# Meeting a strand of phenylalanines and acids

## The site and its chemistry

How do you hold on to a surface that is greasy and charged in the same few residues? The target is a DUF3846 domain-containing protein from Arcicella, possibly one domain of a longer chain. Its site centres on a strand running E120, P121, F122, F123, E124, F125, I126. Beside it lies a greasy patch, L56, L57 and I119, and past that V72, V114 and the acid D118.

Target sequence: MAKKIKALFIDVVKQTVTPIEIKNKFSEYYPLLECQIIEPIYLENSDVIYIDEEGLLCEQEGYFRLKGYPQVYAGHGLVIGTELNKQNEKDDGNCLSTLQDILNLIIFLRPNEVSGDDIEPFFEFIPYN

The binder is a 63-residue miniprotein: two helices, then a strand that pairs with the target's strand through backbone H-bonds.

Starting design: MSEEEIIELPERLVREARARLRAGEMSIRDAMEELNASAIEIHRRENVGIRFKAGAYEPEASQ

The predicted pose of the binder on its target:
């Protein structure tokens, strides 16, 4: 059964970060992020920021980057924590990051601040083929 | 296909896609559609899992 967790929503249109409560399952995340596939950005404190995995493939109203990280991210973000469930498996939990932590970390970008020429493909091997 | 060719193929596909993108010959969305189709075929024929992704990086202090 999904439980409500504390998260931080990164809104690239309003350029705000707001505390929210959300059920810890992906079907709740997709409408908020306005996408159908998400990917995590791993933070040093074990939190993740979920983003649209395909956000760079389409025109966006906003972008952001994180201080100390080279990559630019497209669209909204959702800051979620990590915990272990009863099966000792990783699960989404209350975020450890405070609102101020994320505000200090994030740099919002307007569409004219991101060059389409800097968007490139790359590949990775998938483990456990 | 040899193991070396399996590793070199995705590298070559990315390199060729990047060249066409910079030449204005295709969009990033078109490039990703082609690469994803290739990943499916590589998995089917060679049983090797490949994922292609798009990335953007803050411009370096490139001179």
């Amino acid at each position: 059964m999904a439980k409500k967790i504390k998260a931080l929503f990164i809104d690239v249109v309003k350029q705000t970060v707001t505390p929210i409560e959300i059920k810890n399952k992906f079907s709740e995340y997709y409408p908020l992020l306005e996408c159908q596939i998400i990917e995590p950005i791993y933070l040093e404190n074990s939190d993740v920021i979920y983003i649209d995995e395909e956000g760079l493939l389409c025109e966006q109203e906003g972008y952001f980057r994180l201080k100390g990280y080279p990559q630019v991210y497209a669209g909204h973000g959702l800051v979620i924590g990590t915990e272990l469930n009863k099966q000792n498996e990783k699960d989404d939990g209350n975020c450890l990051s405070t609102l101020q932590d994320i505000l200090n970390l994030i740099i919002f970008l307007r569409p004219n601040e991101v060059s389409g020429d800097d968007i490139e493909p790359f590949f990775e091997f998938i483990p456990y083929n | 296909m040899s193991e070396e060719e399996i590793i070199e193929l995705p590298e070559r596909l990315v390199r060729e896609a990047r060249a066409r993108l910079r030449a204005g010959e295709m969009s990033i969305r078109d490039a990703m559609e082609e690469l994803n189709a290739s990943a499916i075929e590589i998995h089917r024929r060679e049983n090797v899992g490949i994922r292609f992704k798009a990335g953007a990086y803050e411009p370096e202090a490139s001179q």

All structures and binding outcomes here are computed predictions, not experimental findings.

## Facing the phenylalanines

Tell me if I50K compromises binding. I50 sits on the binder's strand and packs on the target's F123 and F125.

Result: Yes, badly; predicted binding falls far below the starting design, which remains the working design. The model finds no dependable pose, so there are no new contacts to read. The likely reason is that lysine brings a positive charge to a spot where isoleucine was resting against two aromatic rings.

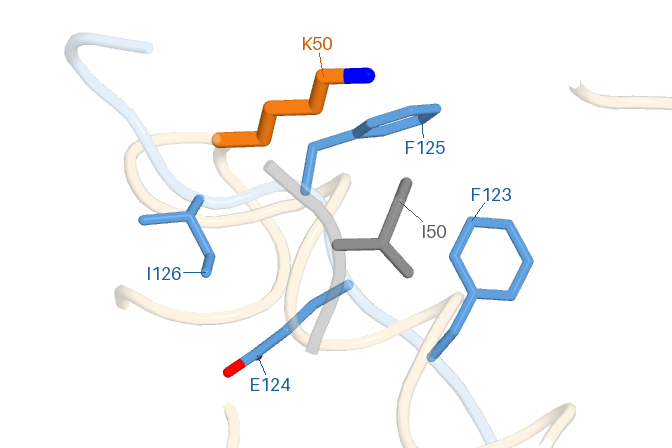
I50K, with the old side chain in gray, the new one in orange and the target's F123, E124, F125 and I126 in blue. Dashes in these pictures mark polar contacts in a single prediction; the description keeps to bonds found in a majority of the models.

Suppose someone swapped in I50F instead, keeping the position greasy. Would that be an upgrade for binding? The old isoleucine still touches F123 and F125.

Result: No, a downgrade, by prediction, and the working design stays as it was. F50 packs on F125 but no longer on F123. Perhaps the larger ring does not fit the space that isoleucine fills, so greasiness alone is not enough here.

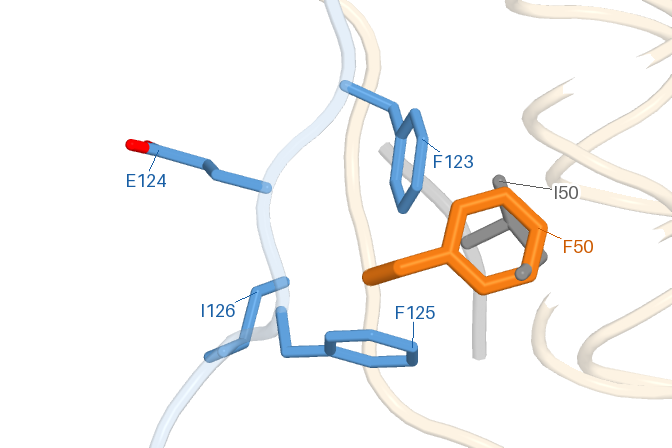
I50F beside the target's F123, E124, F125 and I126.

## The greasy patch and the end of the strand

Does the A17V + A54L + A56M variant show enhanced affinity over the working design? A17, on helix 1, just grazes P121. A54, on the strand, lies near much of the greasy patch but touches it only lightly. A56 packs on the target's L56 and I119, and its backbone H-bonds with V72.

Result: Yes, enhanced, according to the model, and this mutant becomes the working design. L54 now packs on the target's L56, I119 and P121, while M56 reaches V72, V114 and D118. V17 makes no steady contact. Y57 gains a backbone H-bond with D118, and R18 loses its H-bond to the backbone of P121. The larger greasy side chains probably cover more of the patch, though the three swaps came together.

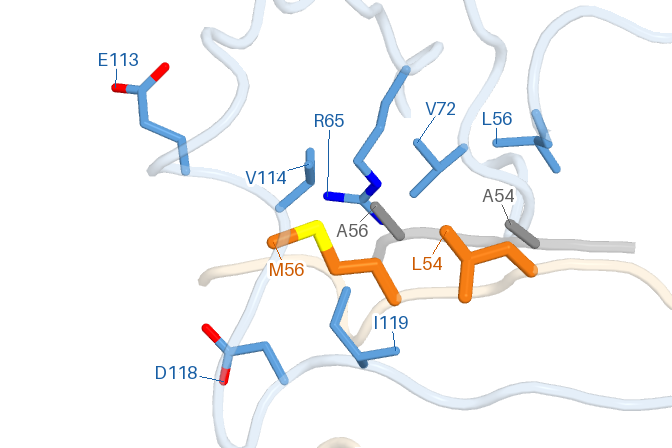
A56M and A54L near the target's L56, R65, V72, E113, V114, D118 and I119.

Tell me whether the R22H + M32Y + N47E variant gains or loses affinity for the target. R22, on helix 1, forms a salt bridge with E120 and H-bonds to the backbone of D117 and I119. M32, on helix 2, packs on L57. N47, in the loop before the strand, packs on Y128.

Result: It loses affinity, the model predicts, so the swaps are not kept. H22 holds only the H-bond to the backbone of I119. Y32 still packs on L57 and adds an H-bond to the target's E54, while E47 hardly meets Y128. A plausible cost is the salt bridge, since histidine is mostly uncharged at neutral pH.

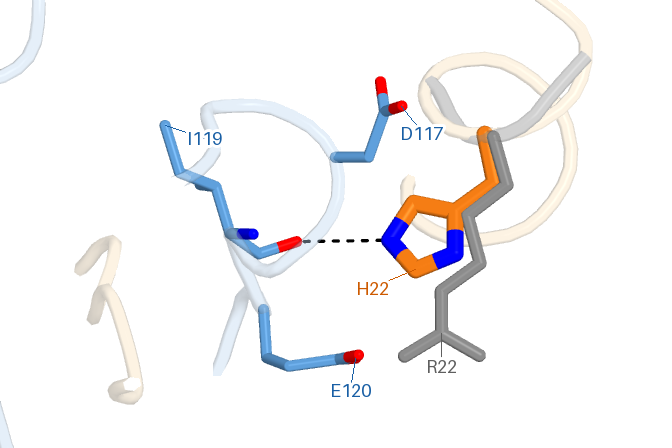
R22H near the target's D117, I119 and E120.

If N47I + F52Y + M56R were made, would binding to the target suffer? N47 packs on Y128. F52, on the strand, packs on F123. M56 packs on V72, V114 and D118.

Result: Yes, predicted binding would suffer heavily, and the working design is unchanged. No trustworthy pose emerges, so the blame cannot be divided. One candidate is R56, which puts a charge beside two valines, even with the acid D118 close by.

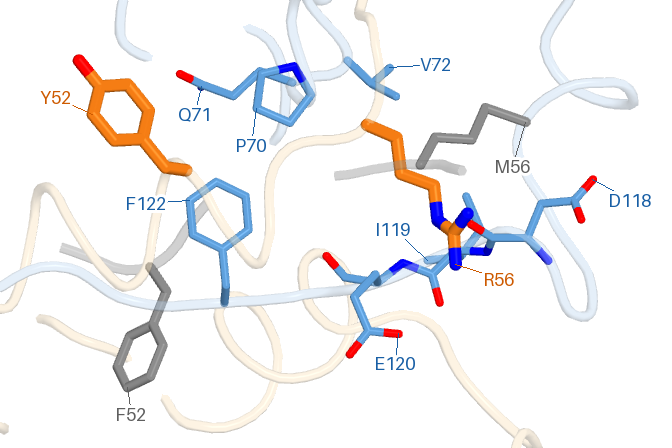
M56R and F52Y near the target's P70, Q71, V72, D118, I119, E120 and F122.

## Helix 1, the strand and the loop beyond

Verdict on R18W + G55N + P59V? R18, on helix 1, forms a salt bridge with E120 and packs on P121. G55, on the strand, makes a backbone H-bond with E120. P59, in the loop after the strand, has no steady contact.

Result: Detrimental, and by a wide margin in the prediction; the working design holds. The model cannot place this mutant with confidence. Tryptophan is large and greasy but carries no charge to answer E120, which may be part of the trouble.

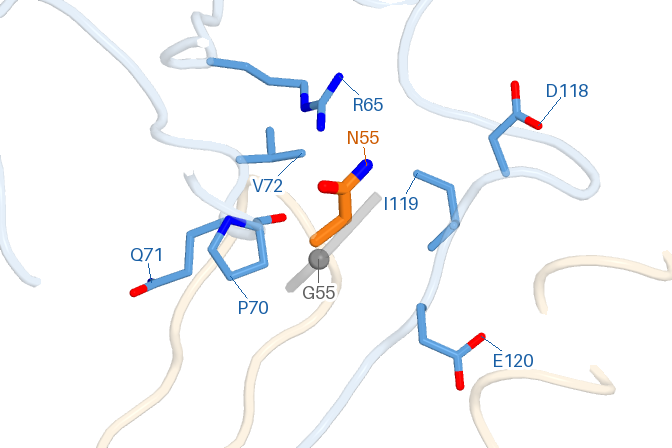
G55N near the target's R65, P70, Q71, V72, D118, I119 and E120.

Tell me if I50V + M56K + Y57F compromises binding. I50 packs on F123 and F125, M56 on V72, V114 and D118. Y57, just past the strand, gives a backbone H-bond to D118.

Result: Yes, binding is severely compromised in the model, and none of the swaps is carried forward. Again there is no reliable pose. Valine and phenylalanine are both greasy, so the lysine near V72 and V114 is a reasonable suspect, but no more than that.

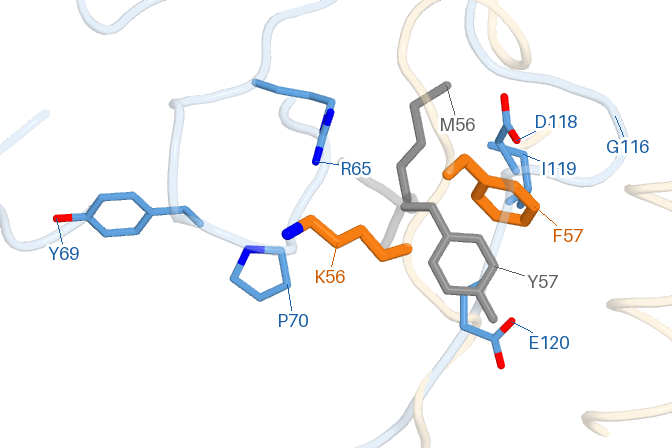
M56K and Y57F near the target's R65, Y69, P70, G116, D118, I119 and E120.

Suppose someone swapped in R29N + K53L + E58D. Would that be an upgrade for binding? R29, on helix 2, only skims C58. K53, on the strand, packs on F122 and makes a backbone H-bond with it. E58, in the following loop, packs on R65.

Result: No, a steep downgrade by prediction, and the working design stands. With no settled pose, the contacts cannot say which swap does the harm. E58D at least keeps its negative charge.

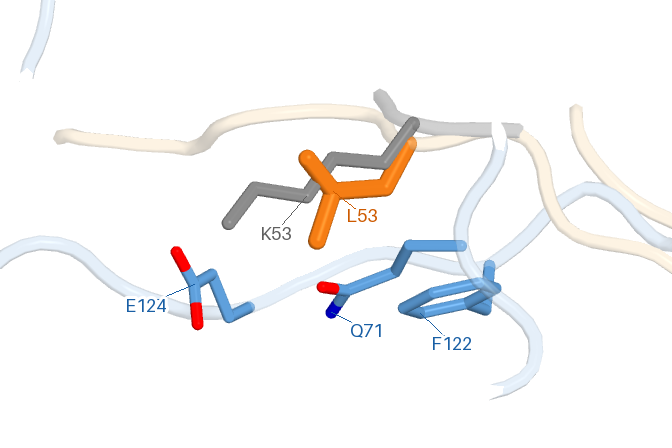
K53L near the target's Q71, F122 and E124.

Does the R18L + R22M + N47Y variant show enhanced affinity over the working design? Both arginines form salt bridges with E120; R18 also packs on P121, and R22 H-bonds to the backbone of D117 and I119. N47 packs on Y128.

Result: No, predicted affinity is greatly diminished, so both arginines stay. The model offers no convincing pose. Here the inference is simple: leucine and methionine are uncharged, and E120 loses two positive partners at once.

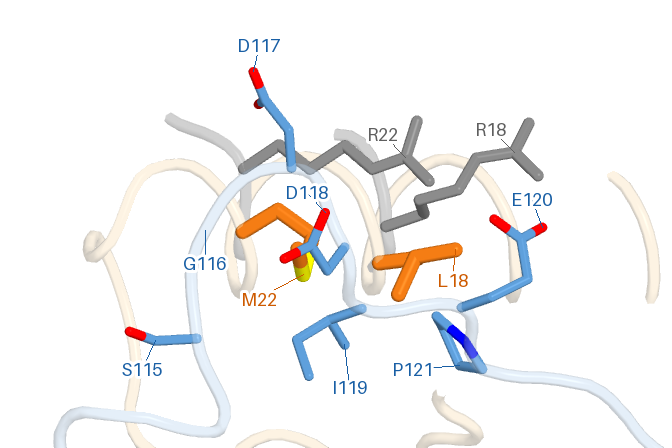
R18L and R22M near the target's S115, G116, D117, D118, I119, E120 and P121.

Tell me whether the E11W + G55W + M56Q variant gains or loses affinity for the target. E11, on helix 1, packs on F123. G55 makes its backbone H-bond with E120. M56 packs on V72, V114 and D118.

Result: It loses a great deal of affinity in the prediction, and the working design is kept. No pose can be relied on. Glutamine's polar end may sit poorly beside the valines, but two new tryptophans make it impossible to single out one cause.

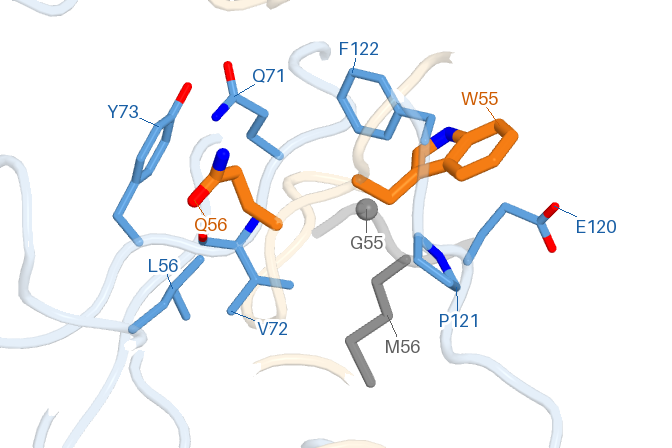
M56Q and G55W near the target's L56, Q71, V72, Y73, E120, P121 and F122.

## Helix 2, the loops and the strand's lysine

If E33R + M56L + E58D were made, would binding to the target suffer? E33, on helix 2, has no steady contact. M56 packs on V72, V114 and D118, and E58 packs on R65.

Result: Yes, the model expects binding to suffer, and the working design remains. R33 packs on L57 and H-bonds to its backbone, and D58 makes a salt bridge with R65. The binder's L56 packs on the target's L56, I119 and P121, but no longer on V72, V114 or D118. The whole pose shifts: E11 leaves F123, V48 leaves F125, and G49 loses its backbone H-bond with I126. Those losses at the phenylalanine end probably outweigh the gains.

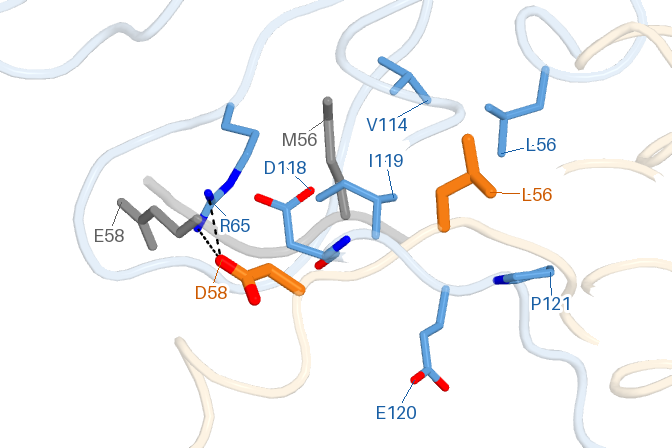
M56L and E58D near the target's L56, R65, V114, D118, I119, E120 and P121.

Verdict on R18M + V48A + P59T? R18 pairs with E120 and packs on P121. V48, in the loop before the strand, packs on F125. P59 touches nothing steadily.

Result: Detrimental, with a large predicted loss; the working design does not change. The pose is too uncertain to interpret. M18 cannot offer E120 a positive charge, a likely contributor, though A48 also brings less greasy surface to F125.

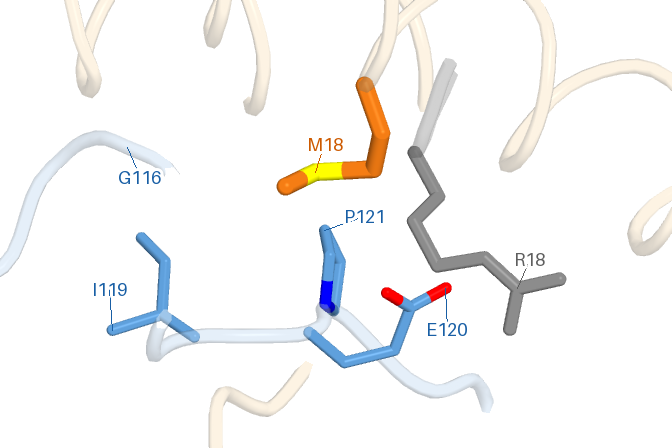
R18M near the target's G116, I119, E120 and P121.

Tell me if R22L + F52Y + K53M compromises binding. R22 has its salt bridge with E120 and H-bonds to the backbone of D117 and I119. F52 packs on F123. K53 packs on F122 and forms a backbone H-bond with it.

Result: Yes, predicted binding is strongly compromised, and the swaps are dropped. The model commits to no pose. Losing R22's charge opposite E120 is a fair suspicion, but the other two swaps cannot be cleared.

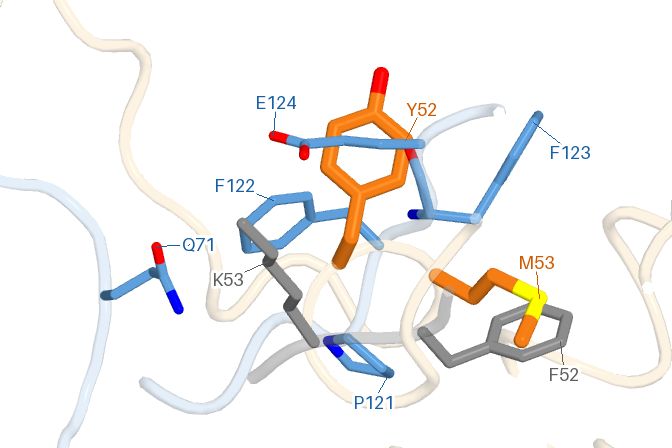
K53M and F52Y near the target's Q71, P121, F122, F123 and E124.

Suppose someone swapped in R22N + G49D + K53R. Would that be an upgrade for binding? R22 and K53 make the contacts just described, and G49 gives a backbone H-bond to I126.

Result: No, a severe downgrade in the model, leaving the working design in place. Once more no pose is dependable. K53R keeps its positive charge, so charge at 53 does not explain this. R22N removes a positive charge and G49D adds a negative one, a poor direction near E120 and E124.

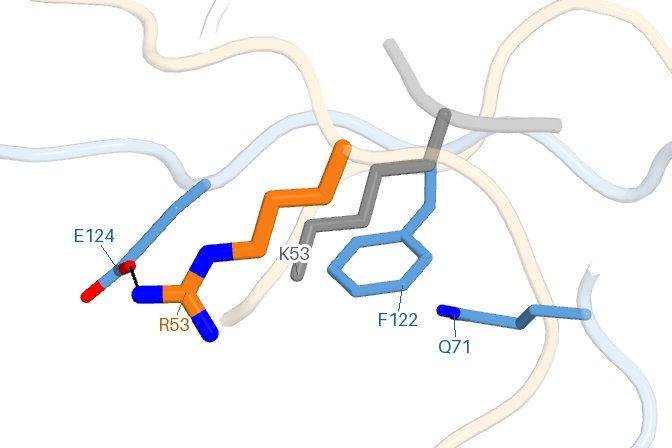
K53R near the target's Q71, F122 and E124.

## Position 55 and its surroundings

Does the G55R variant show enhanced affinity over the working design? G55 has no side chain to offer; its backbone H-bonds with E120.

Result: Yes, enhanced, the model predicts, and G55R joins the working design. R55 keeps the backbone H-bond, forms a salt bridge with E120, and packs on E120 and F122. R22 gives up its own salt bridge with E120, while P10 gains contact with F125. This swap was made alone, so the gain is its own, probably because a positive charge now meets the acid.

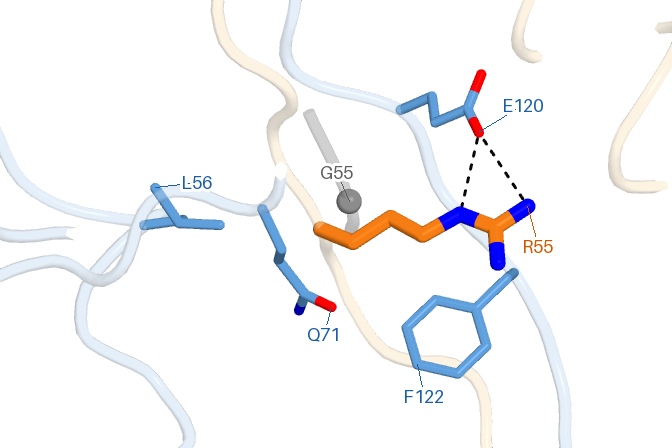
G55R near the target's L56, Q71, E120 and F122.

Tell me whether the E3R + I28P + E58S variant gains or loses affinity for the target. E3, near the start of helix 1, has no steady contact. I28, on helix 2, packs on I119. E58 packs on R65, forms a salt bridge with it, and makes a backbone H-bond with P70.

Result: It gains affinity in the prediction, and all three swaps are carried forward. Yet the direct contacts shrink: R3 touches nothing steadily, P28 only brushes the greasy patch, and S58 keeps just the backbone H-bond. Elsewhere, V17 and R18 pack on P121 and R22 regains its salt bridge with E120, while K53 loses one with E124. The contacts do not settle the cause; removing two negative charges from a binder that faces several acids may help.

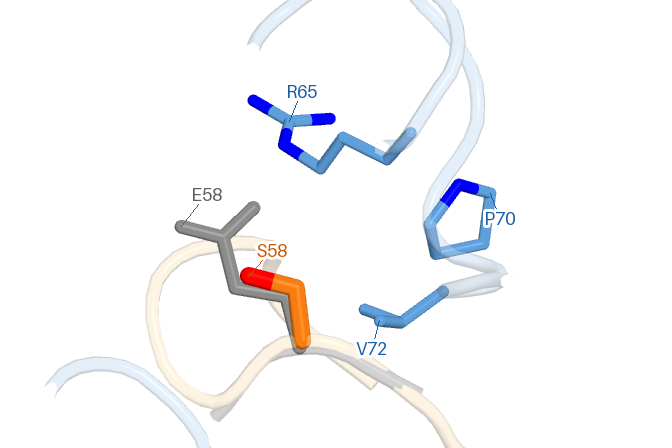
E58S near the target's R65, P70 and V72.

If P10A + L54A + M56K were made, would binding to the target suffer? P10, on helix 1, packs on F123. L54 packs on the target's L56, I119 and P121. M56 packs on L56, V72, V114, D118 and I119, with a backbone H-bond to V72.

Result: Yes, predicted binding would suffer, and the working design stays. A10 still meets F123, but A54 reaches only I119. K56 keeps the backbone H-bond and its packing on L56, V72 and V114, but leaves D118 and I119. The small alanine at 54 probably uncovers part of the greasy patch.

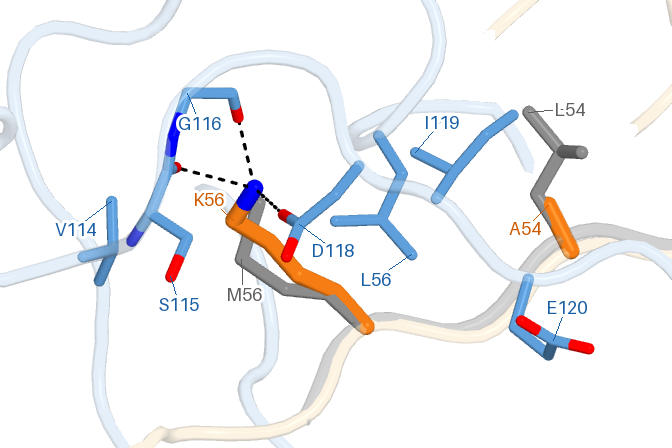
M56K and L54A near the target's L56, V114, S115, G116, D118, I119 and E120.

## The design that remains

The best design overall is the one carrying A17V + A54L + A56M, then G55R, then E3R + I28P + E58S. The model ranks it far above the start, with a confident interface.

Final design: MSREEIIELPERLVREVRARLRAGEMSPRDAMEELNASAIEIHRRENVGIRFKLRMYSPEASQ

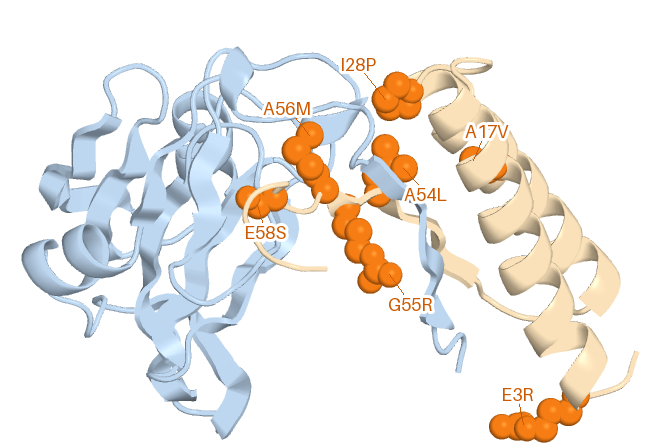
The whole final complex, with the target in pale blue, the binder in pale orange and the side chains that differ from the start as orange spheres.

## What this target wants from a binder

The predictions favor a strand that pairs with the target's own, with side chains chosen for each neighbour. At 50, facing F123 and F125, they favor isoleucine: lysine and phenylalanine each lose ground when tried alone.

At 54, leucine suits the patch of L56, I119 and P121, and alanine appears only in weaker designs. At 56, methionine is the best choice seen; arginine, lysine, glutamine and leucine all sit in losing mutants, always with other swaps.

E120 wants positive charge. Arginine at 55 is the clearest lesson, because it was tested alone. Keeping arginine at 18 and 22 also looks wise, since every replacement there falls in a losing group. The same caution covers F52 and K53.

At 58, an acid seems dispensable, though E58S came with company. Avoid charge against the phenylalanines, avoid uncharged stand-ins for the arginines near E120, and be wary of disturbing several strand positions at once.